Lessons from a minibinder against a putative pterin-4-alpha-carbinolamine dehydratase

The starting design is a 93-residue minibinder that lays a sheet and a helix against its target, a putative pterin-4-alpha-carbinolamine dehydratase. Every structure and binding outcome here is computed, not measured.

Target: MAVPELTDAERGALLAAHPQWSLAREGRAIERKFAFADFSEAWGFMNRVALLAEAHDHHPEWFNVYNRVEITLTTHDANPEQRGGLSARDAKMAAAIDALLG

Starting binder: SRAAARRAAEELARRFPGRPVRFAARYEDDEITVGAGMSGGRALIYIEVKDPERGRERAERLMRRLRAHFERNARRELGRPLPVETEIEYLDR

The binder's first strand runs beside the target's W62 to Y66, making backbone hydrogen bonds through R26 and E28. Its sheet, including F23, A25 and Y27, covers the target's F39, W43 and M46, while its second helix follows the target helix from S40 to L51. Each mutant is made from the current lead, initially this design, and compared with it.

What does G37I/H69Q do?

Prediction: The modelled interface deteriorates. On the binder's second strand, I37 loses glycine's marginal contact with target W43. On the second helix, Q69 hydrogen-bonds to target S40 and meets W43, but gives up histidine's packing on S40, E41 and G44. The binder's R65 also loses its salt bridge to target D38. Either substitution could be responsible.

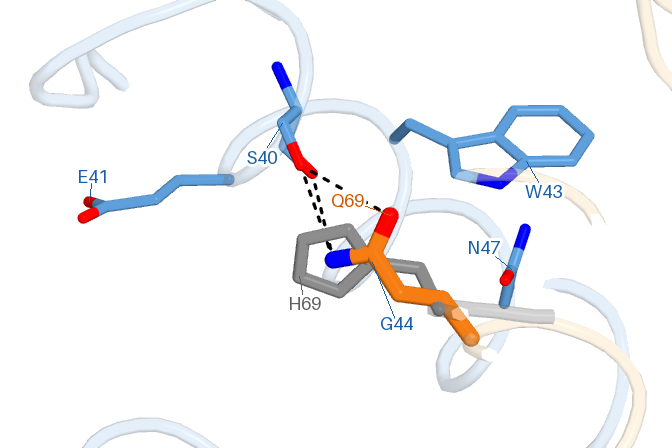
H69Q near target S40, E41 and W43, with the old side chain gray, the new one orange and target residues blue. Each close-up shows one of several predicted models, with close polar atoms joined by dashes; the discussion ignores those that don't recur across predictions.

How does R22D/E77S fare?

Prediction: The modelled interface deteriorates. R22, on the binder's first strand, pairs with target E54 and rests on H59, whereas aspartate only grazes W62. Helical S77 keeps glutamate's contact with target L51. Losing the salt bridge is the likelier cause, though the two substitutions are not separated.

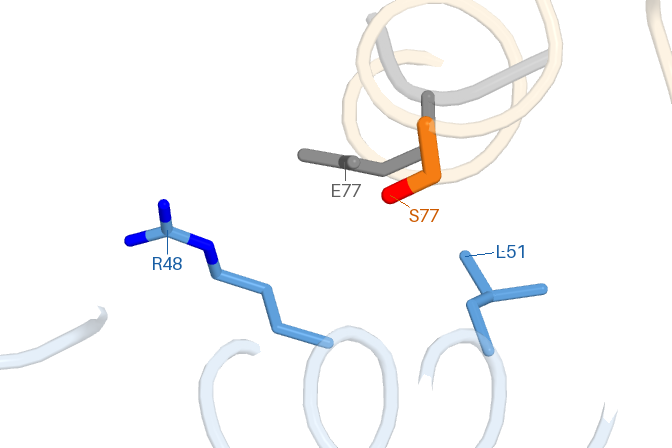
E77S beside target R48 and L51.

What about R2K/N73Y?

Prediction: The modelled interface deteriorates sharply, and no reliable binding arrangement emerges. In the lead, R2 on the first helix lies against target F63, while N73 on the second hydrogen-bonds to the backbone of G44 and contacts N47 and R48. Tyrosine may be too bulky there, but there are no dependable new contacts to check.

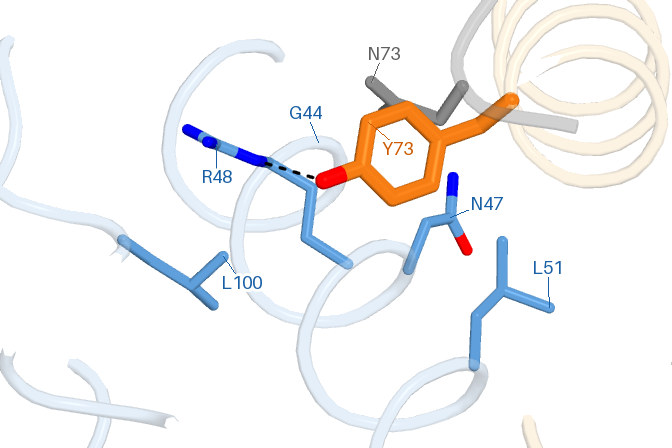
N73Y among target G44, N47, R48 and L51.

Where does L62S/L78N take the design?

Prediction: There is a large deterioration in the modelled interface, with the binder's placement uncertain. These second-helix leucines only brush target S40 and L51, respectively. Polar replacements might weaken the binder's own hydrophobic packing.

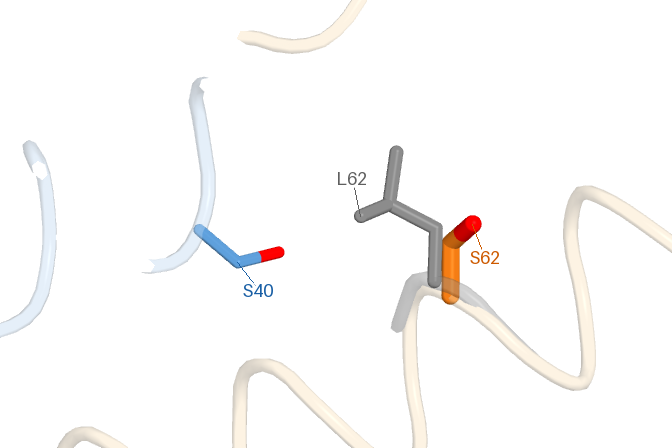
L62S near target S40, with the mutant laid onto the lead's pose.

What follows from A25P?

Prediction: The modelled interface deteriorates greatly. A25, on the first strand, nestles against target F39, M46 and N64. Proline keeps M46 and reaches W43 but loses the other two, and neighboring R26 loses its backbone hydrogen bond to N64. Proline lacks an amide hydrogen and restricts the backbone, which probably disrupts the strand pairing.

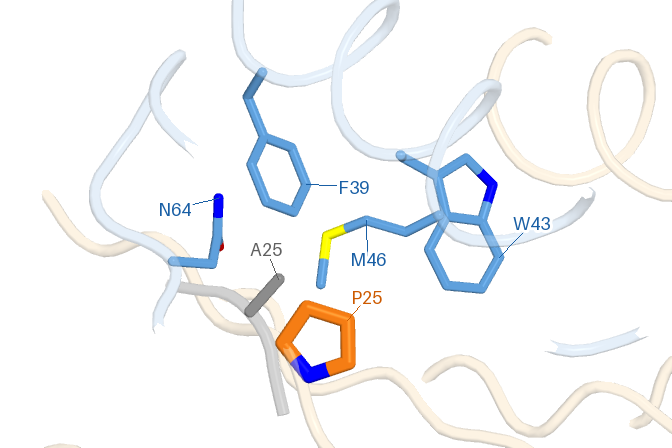
A25P with target F39, W43, M46 and N64.

How does the complex respond to R2F/A74M?

Prediction: The modelled interface deteriorates severely, leaving no trustworthy pose. Phenylalanine replaces the arginine that lies on target F63, and methionine replaces a second-helix alanine that just reaches L51. Both mutants that replace R2 do badly, but each carries another substitution, so arginine is not shown to be essential.

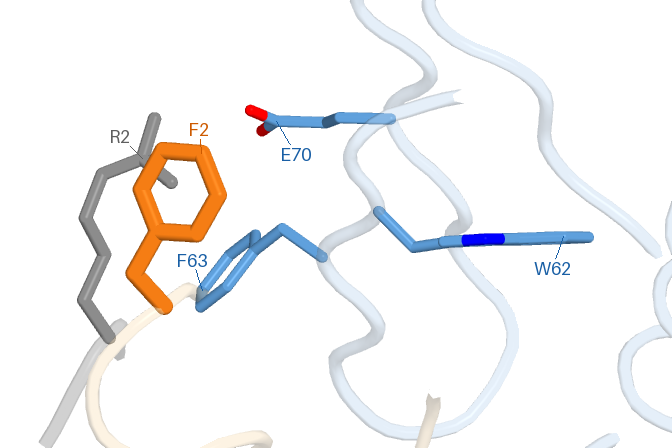
R2F near target W62 and F63, with the mutant laid onto the lead's pose.

And A24Y/F70M?

Prediction: This pair makes the modelled interface deteriorate. On the first strand, Y24 skims target M46 and W62, where alanine has no stable contact. Helical M70 retains phenylalanine's packing and backbone hydrogen bond with N47 and adds W43. Elsewhere, binder contacts shift: A43 leaves target W43 and H69 stops packing on S40, while H69 gains W43 and L78 gains L51. These exchanges offer no clear explanation.

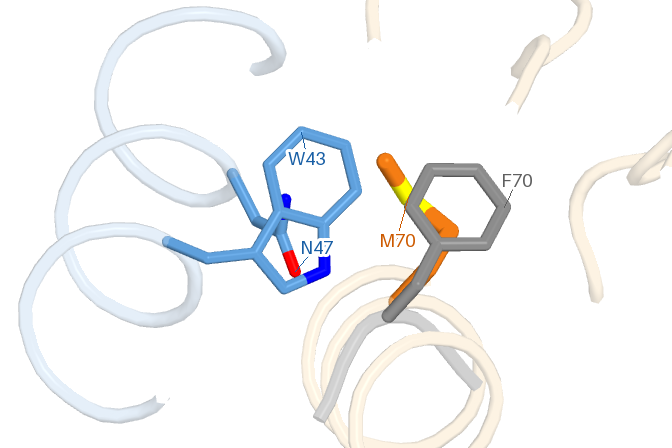
F70M beside target W43 and N47.

What happens with R65E?

Prediction: The modelled interface improves, making this mutant the current lead. Arginine on the second helix forms salt bridges with target D38 and E41. Glutamate instead hydrogen-bonds to S40, and the binder's H69 gains packing on W43. An acid is a surprising fit near two other acids, but the serine bond may seat the helix better than exposed salt bridges do.

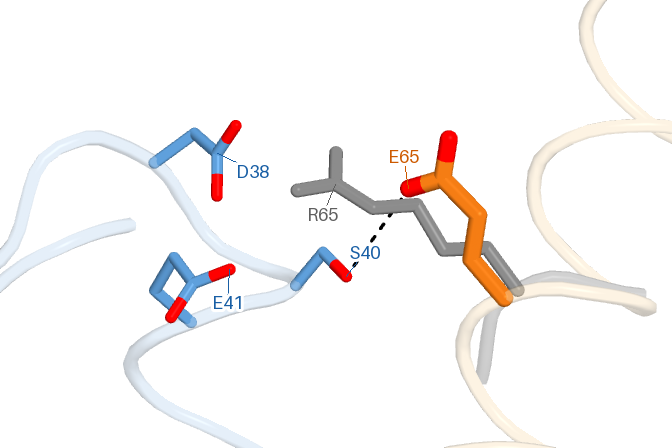
R65E near target D38, S40 and E41.

What is the effect of Y27I?

Prediction: The modelled interface deteriorates markedly. Tyrosine on the first strand touches target F39 and Y66, while isoleucine reaches only F39. The binder's A25 also loses M46, and R26 loses its backbone bond to N64. The broad aromatic ring may help anchor the strand.

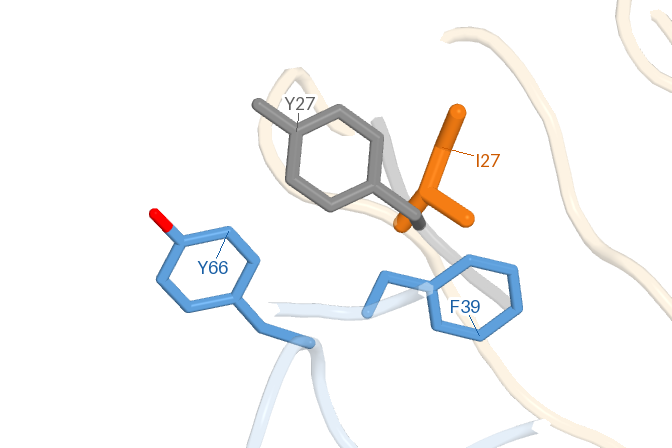
Y27I with target F39 and Y66.

How about A25F?

Prediction: A large deterioration appears in the modelled interface. Phenylalanine keeps alanine's contacts with target F39, M46 and N64 and adds W43, but the binder's R22 loses its salt bridge to E54. The ring may wedge the strand out of position. Together with proline, this suggests the site needs both a small side chain and an ordinary backbone.

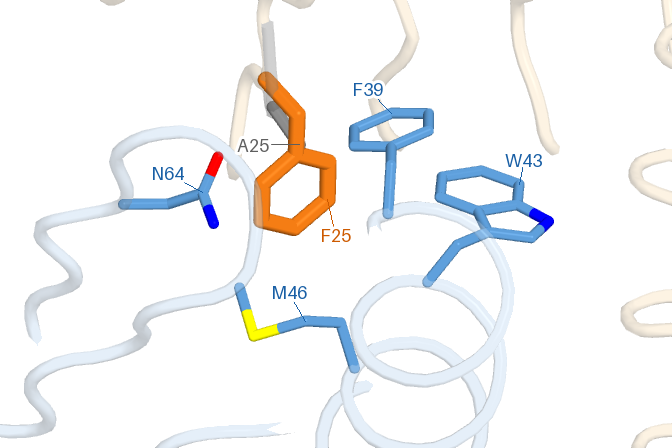
A25F among target F39, W43, M46 and N64.

What comes of R26N/G35A?

Prediction: The modelled interface improves, and both substitutions are carried forward. N26 retains arginine's backbone bond to target N64, adds another hydrogen bond to that residue's backbone, and pairs backbone to backbone with Y66. Position 35, on the second strand, has no lasting target contact either way. Better strand pairing is a plausible reason, although alanine may also steady the binder's sheet.

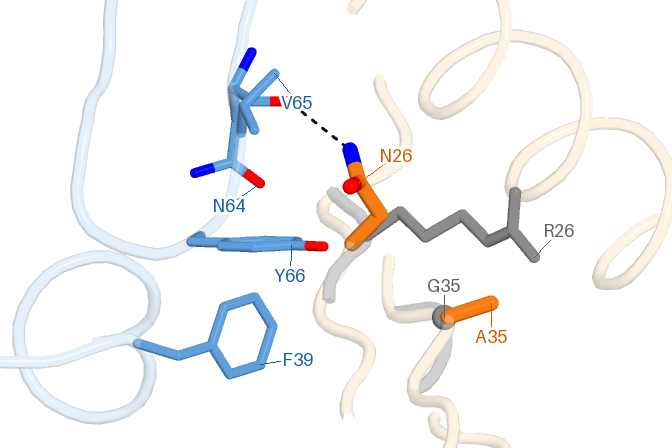
R26N/G35A with target F39, N64, V65 and Y66.

What does N73Y/R76D bring?

Prediction: The modelled interface deteriorates drastically, and the binder finds no convincing position. Aspartate removes a positive charge from the second helix near target R48, which looks sensible in isolation. Tyrosine, however, again replaces the asparagine bonded to G44. Its presence in two such mutants casts suspicion on it without isolating it.

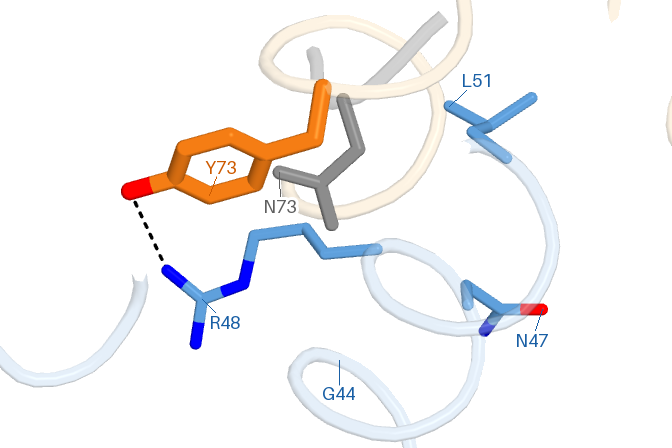
N73Y beside target G44, N47, R48 and L51.

How does L78I/L82F compare?

Prediction: The modelled interface deteriorates heavily. Both leucines, one in the second helix and one in the following loop, lightly touch target L51. I78 packs against it more fully, while F82 makes no consistent contact. Such small shifts do not explain so large a loss.

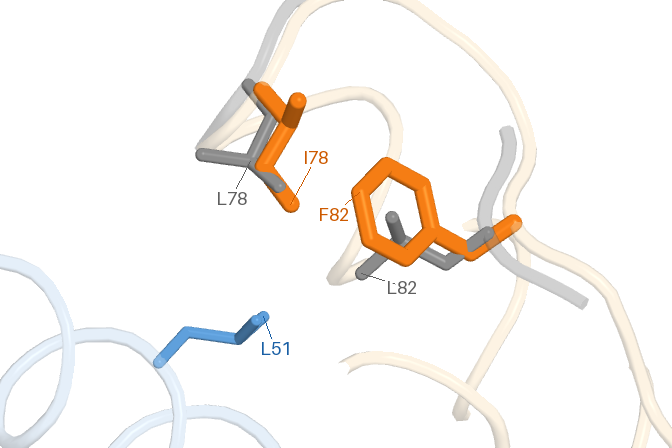
L78I/L82F near target L51.

What results from L44F?

Prediction: The modelled interface improves, and the mutant becomes the current lead. Neither side chain at this third-strand position holds a contact with the target, yet the binder's M38 gains packing on target W43 and L51. The effect is presumably indirect, perhaps through repacking within the binder.

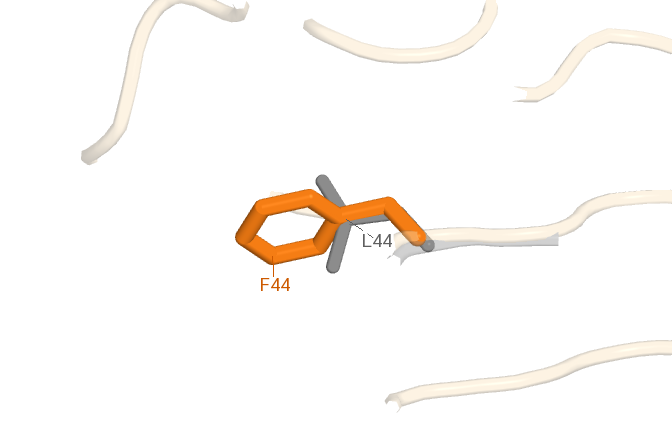
L44F, with no target residue close enough to be drawn.

What does V21L/H69L change?

Prediction: The modelled interface improves, so both substitutions join the lead. Loop position 21 has no steady target contact before or after. L69 gives up histidine's hydrogen bonds to target S40 and its contact with G44, but still packs on S40 and W43. The binder's R22 regains its salt bridge to E54 and adds a backbone bond to W62, and F23 packs on A50, though M38 leaves W43. Leucine may suit the tryptophan's nonpolar surface, or L21 may settle the adjoining strand.

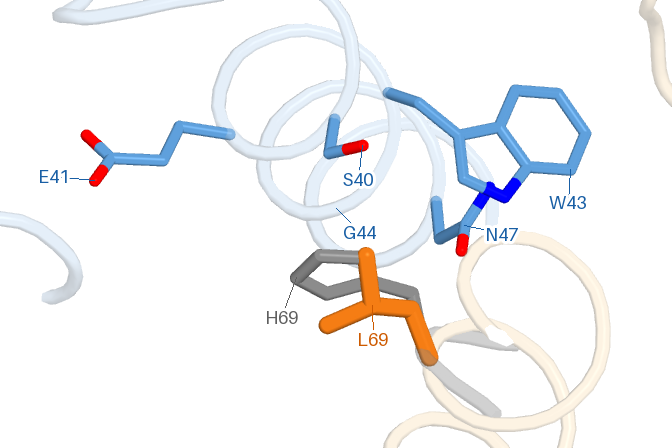
H69L near target S40, W43 and G44.

What does Y27I do in this background?

Prediction: Again the modelled interface deteriorates sharply. This time isoleucine keeps both of tyrosine's partners, target F39 and Y66, while the binder's M38 loses N47. The contacts explain little, but the repeated result suggests that isoleucine cannot stand in for the ring.

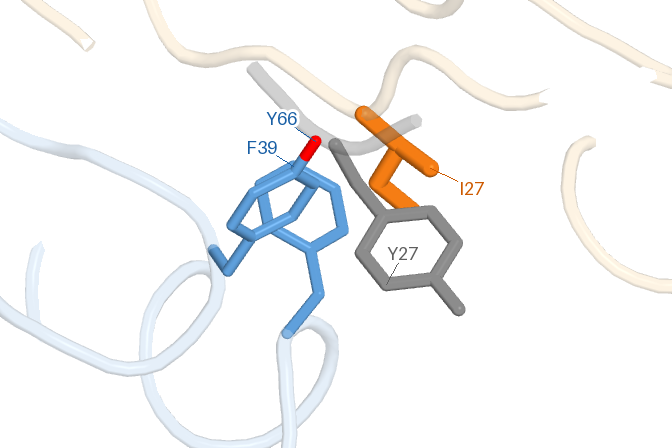
Y27I against target F39 and Y66.

The best design overall carries V21L/R26N/G35A/L44F/R65E/H69L. Its modelled interface is far better than the starting one and is predicted with confidence.

Final binder: SRAAARRAAEELARRFPGRPLRFAANYEDDEITVAAGMSGGRAFIYIEVKDPERGRERAERLMRELRALFERNARRELGRPLPVETEIEYLDR

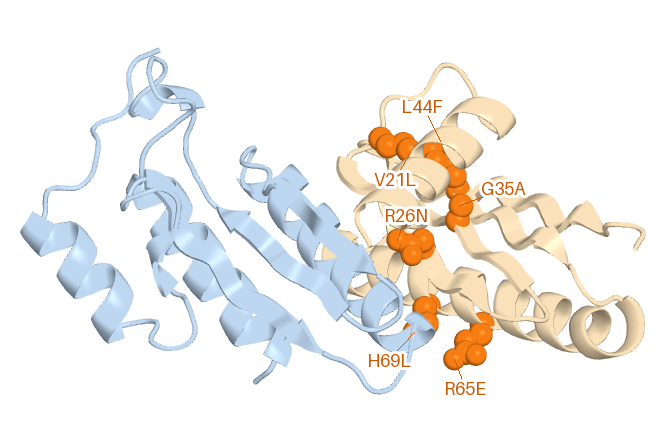
The final complex, with the target pale blue, the binder pale orange and side chains that differ from the start as orange spheres.

What does this target want from a binder? The predictions favor a strand paired with the target's W62 to Y66, with small alanine at binder position 25 and aromatic tyrosine at 27. The best design also has asparagine at 26 for hydrogen bonding, arginine at 22 facing target E54, and F23 and M38 covering the nonpolar face from target W43 to L51. Phenylalanine at 44 appears to help from behind the interface.

On the binder's second helix, the predictions favor glutamate at 65 beside target S40. Leucines at 66 and 69 cover target W43, and F70 and N73 meet N47, though their individual contributions remain untested. The clearest things to avoid are proline or phenylalanine at 25 and isoleucine at 27. Paired substitutions also advise caution with tyrosine at 73, an acid at 22, and replacement of R2 or the leucines at 62, 78 and 82.